Mutations in a nanobody against a Bacillus cereus Y domain protein

The starting design was a 125-residue nanobody (VHH), modelled against a two component regulator three Y domain-containing protein from Bacillus cereus. None of the binders here was made or assayed, and every structure and binding effect is a computed prediction.

Target sequence: MSVYAKDADSKAQQESMKTNIFQVKTSEKVTSVDITRDIETPKVGQGITFTGKAEGSSQPVYQFWVKEDGKWRMAQDYSKTNVFKYTLNKNGEYNVSVYAKDADSKAQQESMKVQVLTIR

Starting nanobody: EVQLQASGGGFVQPGGSLRLSCAASGYDFKDYASGWFRQAPGKEREFVSAISDSSSSSTYYADSVKGRFTISRDNSKNTVYLQMNSLRAEDTATYYCAPLRRLFPDGDVIAYDYWGQGTQVTVSS

Backbone model:
């Protein structure tokens, strides 16, 4: 089990949380999100394109996280871009998760999906 | 301004129970996951438990506290709780709560930096 307590939060992250708290939520919500990739069995050094597809919102935004060497990092912050390209540099197990929400939502996410992939 | 205040700590004998409370203000509490963390003197802060935002009922626990601690939330009071049973000396620490930036499907967490003063739990005979 891993714990990633941030030792120091960035000012931008703190300001984003404050801004999101005070905005009015819309009635549209993402009800599901899926994630696919263009290479089923990738090898070290290959670029993989991950694609998110949300349902239930006319204006979905997507955030991508990757787990490498047992540690999660944000690979791509919330944006309209539903495509995330990632190059795998080591053999091992990787997790890629997508989070989706309506662009006007103040929630942390409205739906998420994870893919597990192994590089040999 | 975002504030989280933990309370309910105290002195207790091994095997005893305590209930911690964390009152949140300055943000829309129901839309964020919350976590409990603890720090003993000379040690790094460590994860104790997490609960998802109000759209889910998922809870997560560090292995050292599973079966003994229960996290819960009351959105009407903007409060997250930690019921601690069967307390042991190694549970002695300052306990902190924080809203979570991310709660991952495998139980890993990233917290926002809104720790407050925490509440002291001391377990000793």
């Amino acid at each position: 089990m891993s714990v990633y307590a941030k030792d120091a939060d960035s000012k931008a992250q703190q300001e984003s949380m404050k801004t999101n708290i005070f905005q009015v939520k819309t009635s549209e919500k993402v009800t599901s999100v899926d994630i696919t990739r263009d290479i089923e069995t990738p090898k070290v050094g290959q670029g993989i394109t991950f694609t998110g597809k949300a349902e239930g919102s006319s204006q979905p935004v997507y955030q991508f996280w990757v787990k490498e060497d047992g540690k999660w990092r944000m690979a791509q912050d919330y944006s309209k871009t539903n495509v995330f390209k990632y190059t795998l540099n080591k053999n091992g197990e990787y997790n890629v998760s997508v989070y989706a929400k309506d662009a006007d939502s103040k929630a942390q996410q409205e739906s998420m999906k994870v893919q597990v992939l192994t590089i040999r | 301004e975002v504030q989280l205040q933990a309370s309910g700590g105290g002195f207790v004998q091994p095997g005893g129970s305590l209930r911690l409370s964390c009152a949140a203000s300055g943000y829309d509490f129901k839309d964020y996951a919350s976590g409990w963390f603890r720090q003993a003197p000379g040690k790094e802060r460590e994860f104790v438990s997490a609960i998802s935002d109000s759209s889910s009922s998922s809870t997560y626990y560090a292995d050292s506290v599973k079966g003994r601690f229960t996290i819960s939330r009351d959105n009407s009071k903007n409060t997250v709780y930690l019921q601690m049973n069967s307390l042991r000396a190694e549970d002695t620490a300052t306990y902190y709560c924080a809203p979570l930036r991310r709660l991952f499907p495998d139980g890993d967490v990233i917290a926002y930096d809104y720790w407050g003063q925490g509440t002291q739990v001391t377990v000793s005979s």

Numbering runs sequentially along each chain, with no antibody scheme. Target residues are labelled as such, and all others belong to the binder.

CDR3 supplied much of the starting interface. R102 reached the target's Q63, W65, Y99, Q108 and Q109, F104 lay against target W65 and W72, and D106 and D108 formed salt bridges with target K67. The backbones of A33, L100 and R101 hydrogen-bonded to target Q108. Other contacts, some from the framework, involved the target's N-terminal stretch, including M1, V3, Y4 and M17. This design was the first reference, meaning the best design so far, on which each round was built.

Round 1. Against the target, the F104Y and Y114L variant was predicted to perform worse than the reference. In CDR3, F104 had rested on target W65 and W72, and Y114 on target M17. The variant had no reliable pose, so its contacts could not be read. A hydroxyl added among the tryptophans or the loss of the ring at 114 may have been costly, and neither mutation was kept.

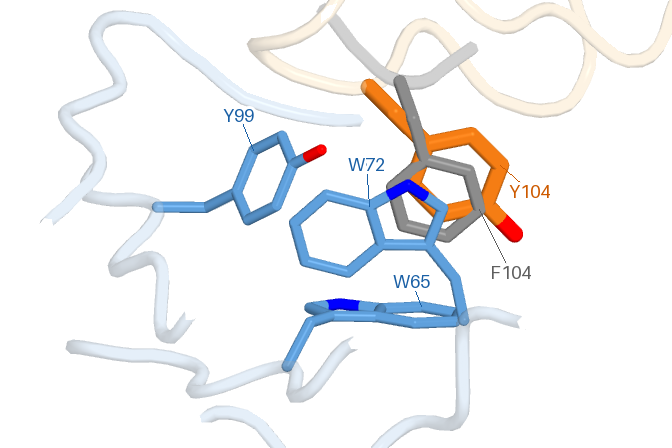
F104Y beside target W65, W72 and Y99, with the old side chain gray, the new one orange and target residues blue. Each close-up shows one of several predicted models, with close polar atoms joined by dashes; the description keeps to bonds found in a majority of the models.

Round 2. Entry for L100H with D108L, both in CDR3. Predicted verdict: a severely impaired binder. L100 had bonded to target Q108 through its backbone, while D108 had paired with target K67 and leaned on target W72. No dependable pose emerged. Leucine cannot form that salt bridge, a plausible cost, though histidine at 100 may have contributed. The reference stood.

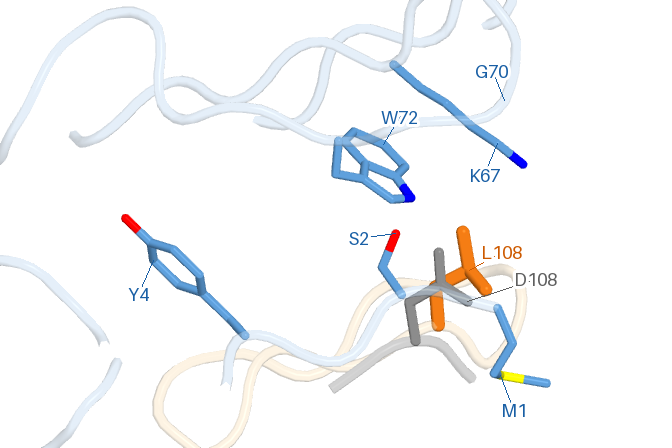
D108L with target M1, S2, Y4, K67, G70 and W72.

Round 3. For binding to the target, A33N with R102K was predicted to be beneficial. In CDR1, N33 kept the backbone hydrogen bond to target Q108 and added one from its amide, which alanine cannot offer. In CDR3, K102 still bonded to target Q63 and lay on target W65 and Y99, but gave up arginine's bonds to target Q108 and Q109. P105 gained contact with target W72 and S97, while R101 left target W65. The credit could not be divided, and the pair became the reference.

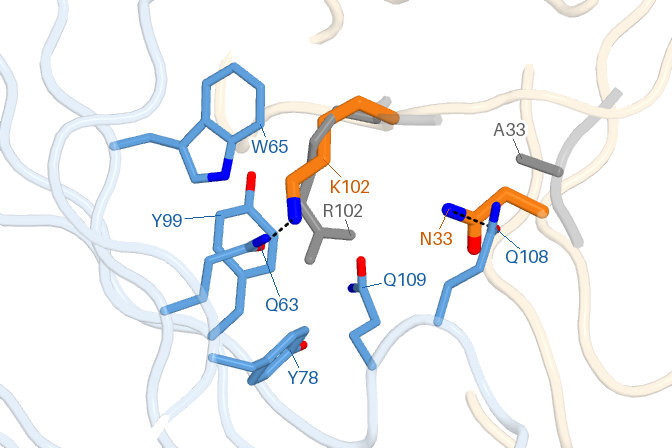
R102K and A33N among target Q63, W65, Y78, Y99, Q108 and Q109.

Round 4. The D53P variant was predicted to outperform the reference. In CDR2, D53 had hydrogen-bonded to the backbone of target Q108. Proline instead sat against target A107, and the pose shifted. A compact nonpolar ring suits an alanine neighbour and may also have stiffened CDR2, apparently outweighing the lost bond. D53P was carried forward.

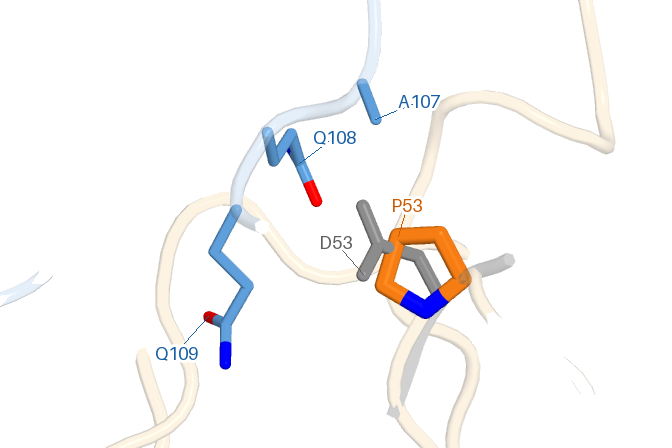
D53P next to target A107, Q108 and Q109.

Round 5. Entry for D31I, in CDR1. Predicted verdict: an impaired binder. Like aspartate, isoleucine touched target K106 and A107 and kept the main-chain hydrogen bond with target Q108, and N33 even gained a bond to target Q109. The contacts did not explain the decline, though a greasy side chain may be ill suited to this polar loop. D31 stayed.

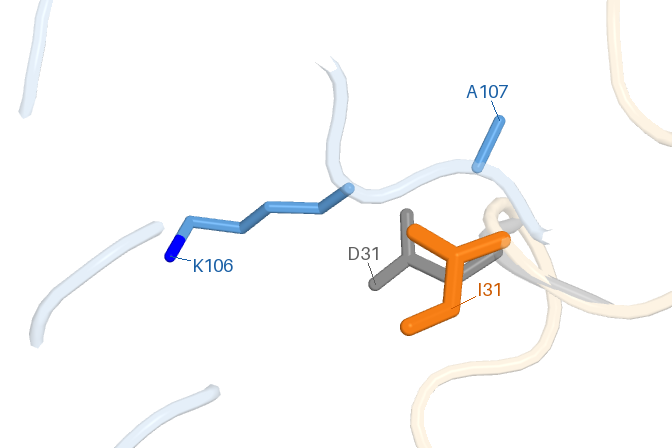
D31I near target K106 and A107, with the old binder laid onto the new pose.

Round 6. The CDR3 pair F104D and D106E was predicted to be very harmful to binding. F104 had covered target W65 and W72, and D106 had bonded to target K67 and W72. The variant could not be placed with confidence. Putting a charge where a ring had met two tryptophans was a likely cost, and the longer acid at 106 may have added to it. Both were dropped.

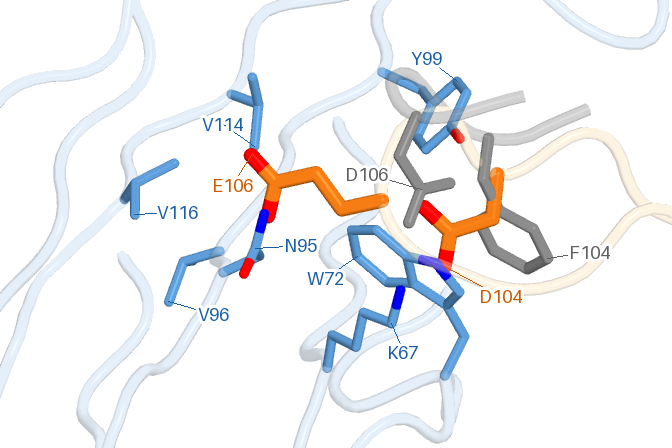
F104D and D106E laid onto the earlier design's pose, with target K67, W72, N95, V96, Y99, V114 and V116.

Round 7. Against the target, the D31F and N33Q variant was expected to perform far worse than the reference. F31 kept aspartate's contacts with target K106, A107 and Q108. Q33 retained the bonds to target Q108, added one to target Q109 and pressed against both, while the pose shifted. The extra contacts did not account for the result; the bulkier CDR1 may have nudged the binder into a poorer fit. The pair was discarded.

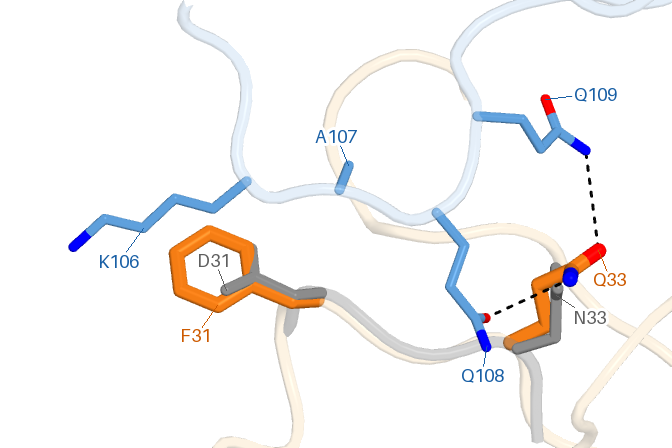
D31F and N33Q along target K106, A107, Q108 and Q109.

Round 8. Entry for S58D, in CDR2. Predicted verdict: a roughly equivalent binder. Serine and aspartate each only grazed target M112, although the pose moved. The position seemed peripheral enough to tolerate a charge, and the reference was unchanged.

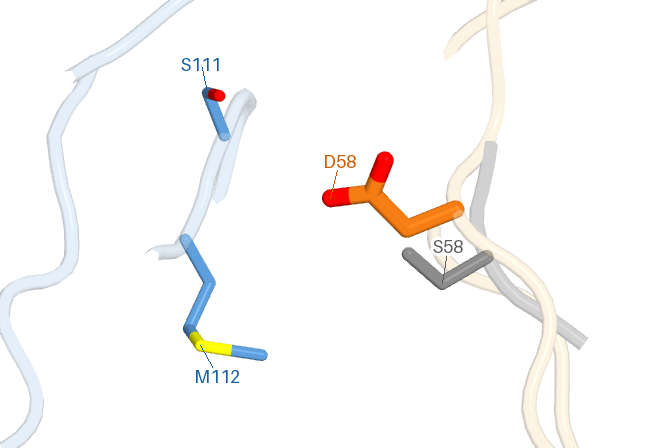
S58D near target S111 and M112.

Round 9. For binding, S52D with I110K was computed to be beneficial. In CDR2, S52 had rested against target Q109, which D52 only brushed. In CDR3, I110 had by now no stable target contact, and K110 just reached target W72. Elsewhere, N33 gained a hydrogen bond to target Q109 and L103 settled onto target M112, so the benefit may have been indirect. Both mutations entered the reference.

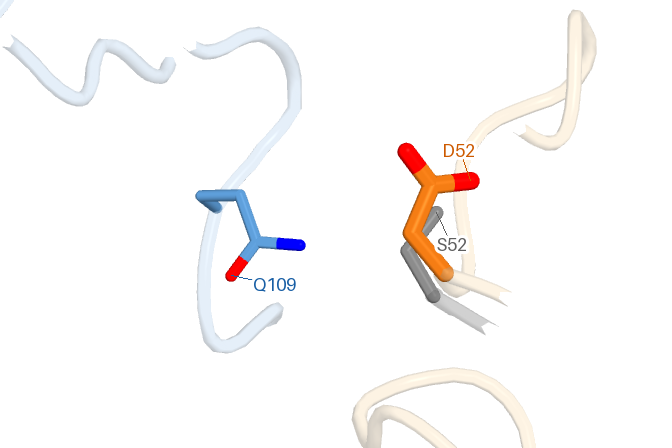
S52D beside target Q109.

Round 10. The R101H variant was predicted to perform far worse than the reference. This CDR3 arginine had met target Q108 only through its backbone, yet histidine left no trustworthy pose. The target contacts did not explain so large a loss. Arginine may help shape the loop, and it was retained.

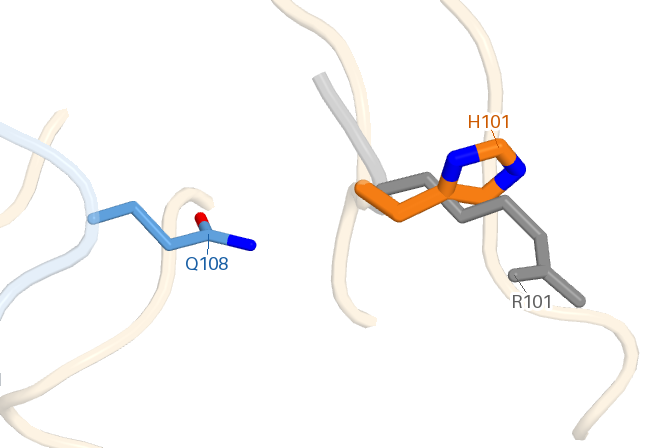
R101H laid onto the earlier design's pose, near target Q108.

Round 11. Entry for S55G in CDR2 with A111V in CDR3. Predicted verdict: an improved binder. Neither position touched the target consistently, before or after, but P53 regained a contact with target A107 that had lapsed. Glycine might ease the CDR2 turn, or valine might brace CDR3, but the contacts settled neither idea. This variant became the reference.

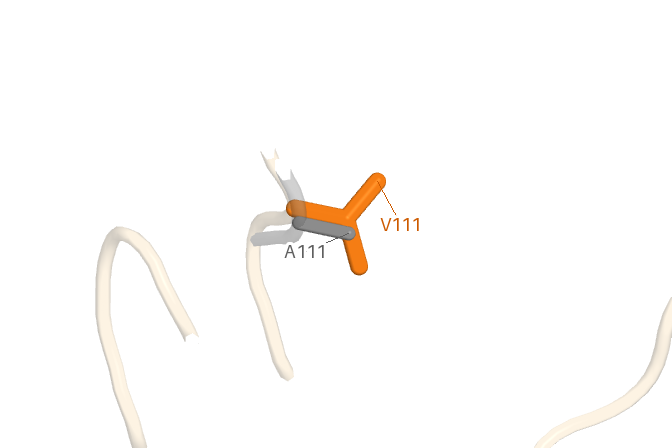
A111V, with no target residue close enough to be drawn.

Round 12. For binding, L100D with D108T was predicted to be very harmful. The backbone of L100 had bonded to target Q108, and D108 to target K67 and W72. No credible pose was found. As in round 2, both the leucine and the acid that paired with target K67 were gone, so their roles remained entangled. Neither mutation was kept.

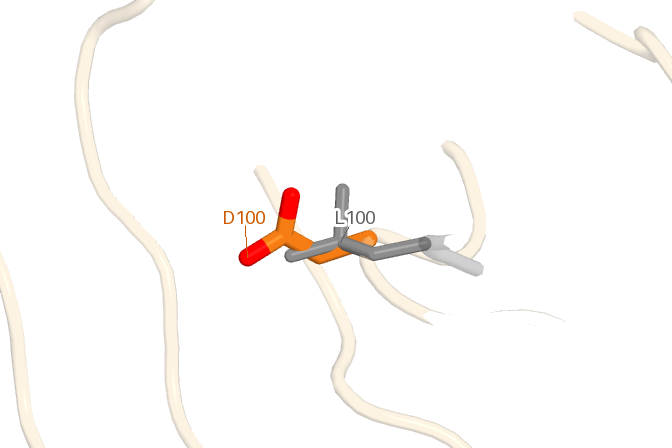
L100D laid onto the earlier design's pose, with no target residue near enough to be drawn.

Round 13. Against the target, the N33T and L103V variant was predicted to fall far below the reference. T33 held target Q108 but no longer reached target Q109. In CDR3, V103 kept the backbone bond to target Y99 but lost target M112. The pose shifted, D52 and Y60 took up bonds to target Q109, and the bonds from R101 to target Q108 and from D108 to target W72 disappeared. The new side chains may have been too short to hold the fit, and the reference stood.

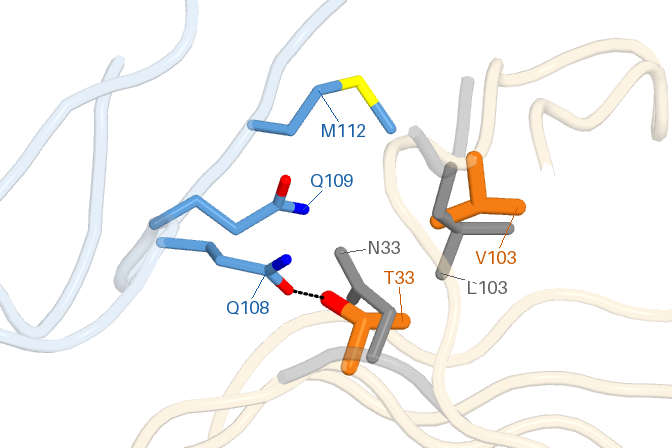
N33T and L103V with target Q108, Q109 and M112.

Round 14. Entry for S58G with K102R. Predicted verdict: a severely impaired binder. G58 lost serine's faint touch on target M112. R102 made the same contacts as lysine with target Q63, W65 and Y99, but the pose moved. The contacts left the drop unexplained. Together with round 3 it hinted that lysine fitted better, although position 102 was never changed alone. The pair was set aside.

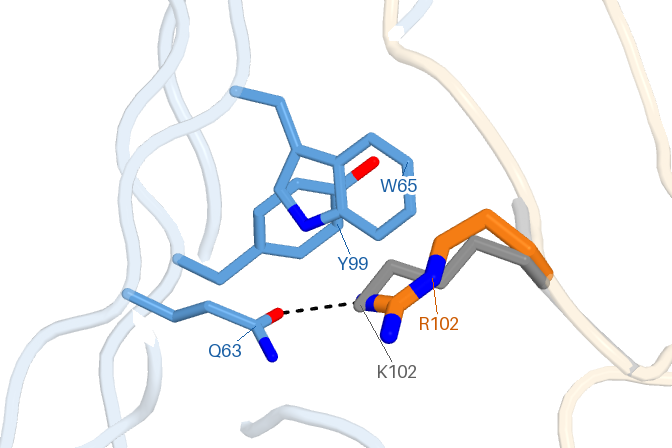
K102R with target Q63, W65 and Y99, the old binder laid onto the new pose.

Round 15. For binding to the target, L103F was computed to be harmful. Phenylalanine kept the backbone bond to target Y99 but lost the packing on target M112, as did the framework's Y60. The bonds from N33 to target Q109 and from R101 to target Q108 also went, despite new CDR2 contacts with target Q109 and E110. With the smaller valine also having missed the methionine, leucine's shape seemed to matter more than hydrophobic bulk. L103 stayed.

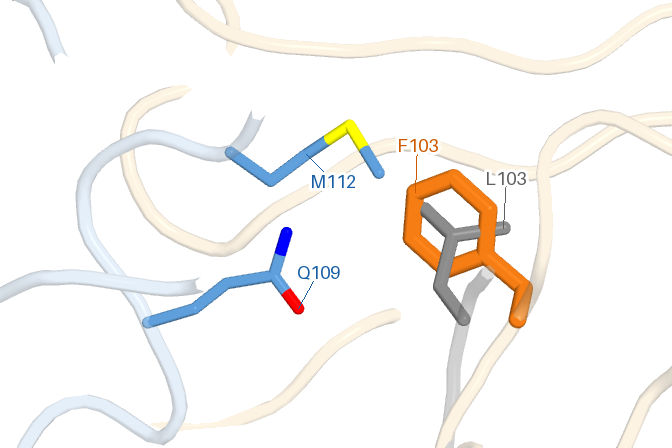
L103F beside target Q109 and M112.

Round 16. The S58A and D106E variant was predicted to perform worse than the reference. A58 sat more firmly on target M112 than serine had, but E106 lost the salt bridge to target K67 and all contact with target W72. Glutamate's extra methylene probably misplaced the charge, although the mutation was not isolated. Both were dropped.

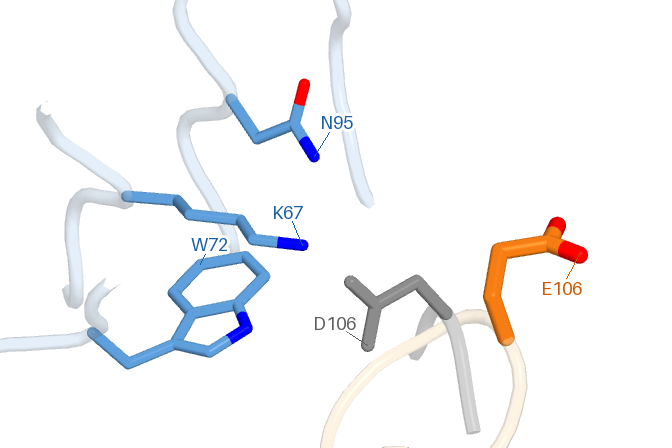
D106E near target K67, W72 and N95.

Round 17. Entry for D31S. Predicted verdict: a roughly equivalent binder. Serine kept the main-chain bond with target Q108 and the contact with target K106, lost target A107, and added a hydrogen bond to the backbone of target K106. A small polar side chain apparently sufficed without a charge. The reference kept D31.

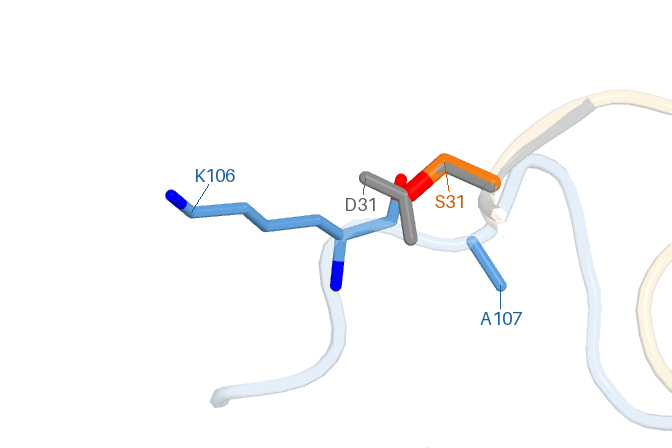
D31S next to target K106 and A107.

Round 18. For binding, D31L with L103M was predicted to be very harmful. D31 had lain along target K106 to Q108, and L103 had engaged target Y99 and M112. The variant's pose was too uncertain to read. Another hydrophobic residue at 31 and another departure from leucine at 103 were both plausible causes, and neither was kept.

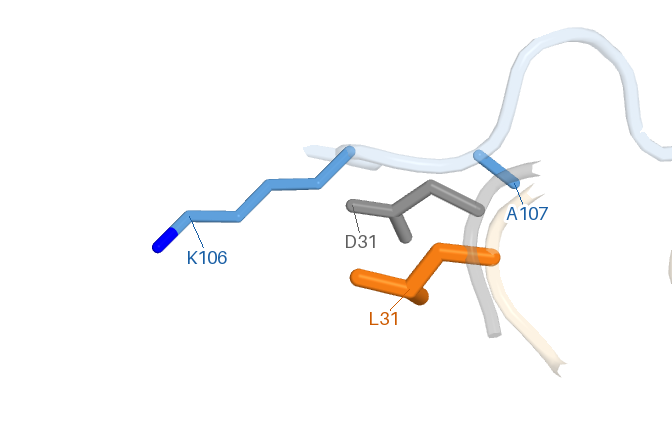
D31L near target K106 and A107.

The best design overall came from round 11 and carried A33N, S52D, D53P, S55G, R102K, I110K and A111V. It was predicted to bind far better than the start, with a confidently modelled interface that no longer involved the target's N-terminal stretch.

Final nanobody: EVQLQASGGGFVQPGGSLRLSCAASGYDFKDYNSGWFRQAPGKEREFVSAIDPSGSSSTYYADSVKGRFTISRDNSKNTVYLQMNSLRAEDTATYYCAPLRKLFPDGDVKVYDYWGQGTQVTVSS

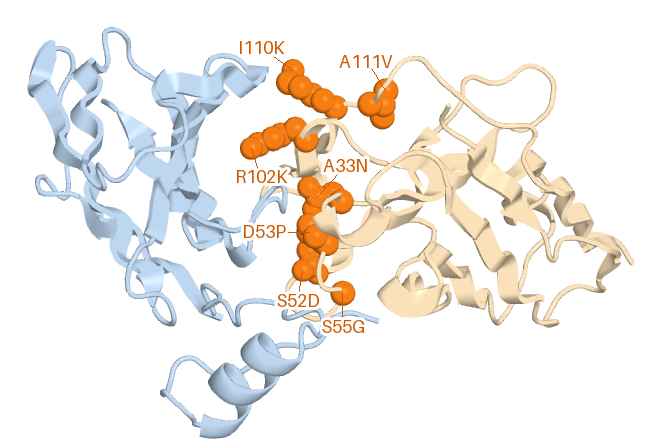
The whole final complex, with the target pale blue, the binder pale orange and side chains that differ from the start as orange spheres.

The predictions favored a binder that covers the target's strand residues W65, W72, Y99 and M112 with CDR3 while hydrogen-bonding to the loop around target Q108. On the strands, that meant lysine at 102 reaching target Q63, leucine at 103 on target M112, phenylalanine at 104 on the tryptophans, and proline at 105 against target W72, S97, M112 and V114. Aspartates at 106 and 108 paired with target K67, and K110 lay on target W65. Along the loop, the predictions favored aspartate or serine at 31, asparagine at 33 for target Q108 and Q109, and proline at 53 against target A107.

They disfavored large hydrophobic residues at 31, phenylalanine at 103 and histidine at 101. Variants that replaced L100, F104, D106 or D108 also fared worse in the models, though always with a second mutation present. Even conservative swaps could accompany lost contacts, and additional contacts alone did not ensure better predicted binding.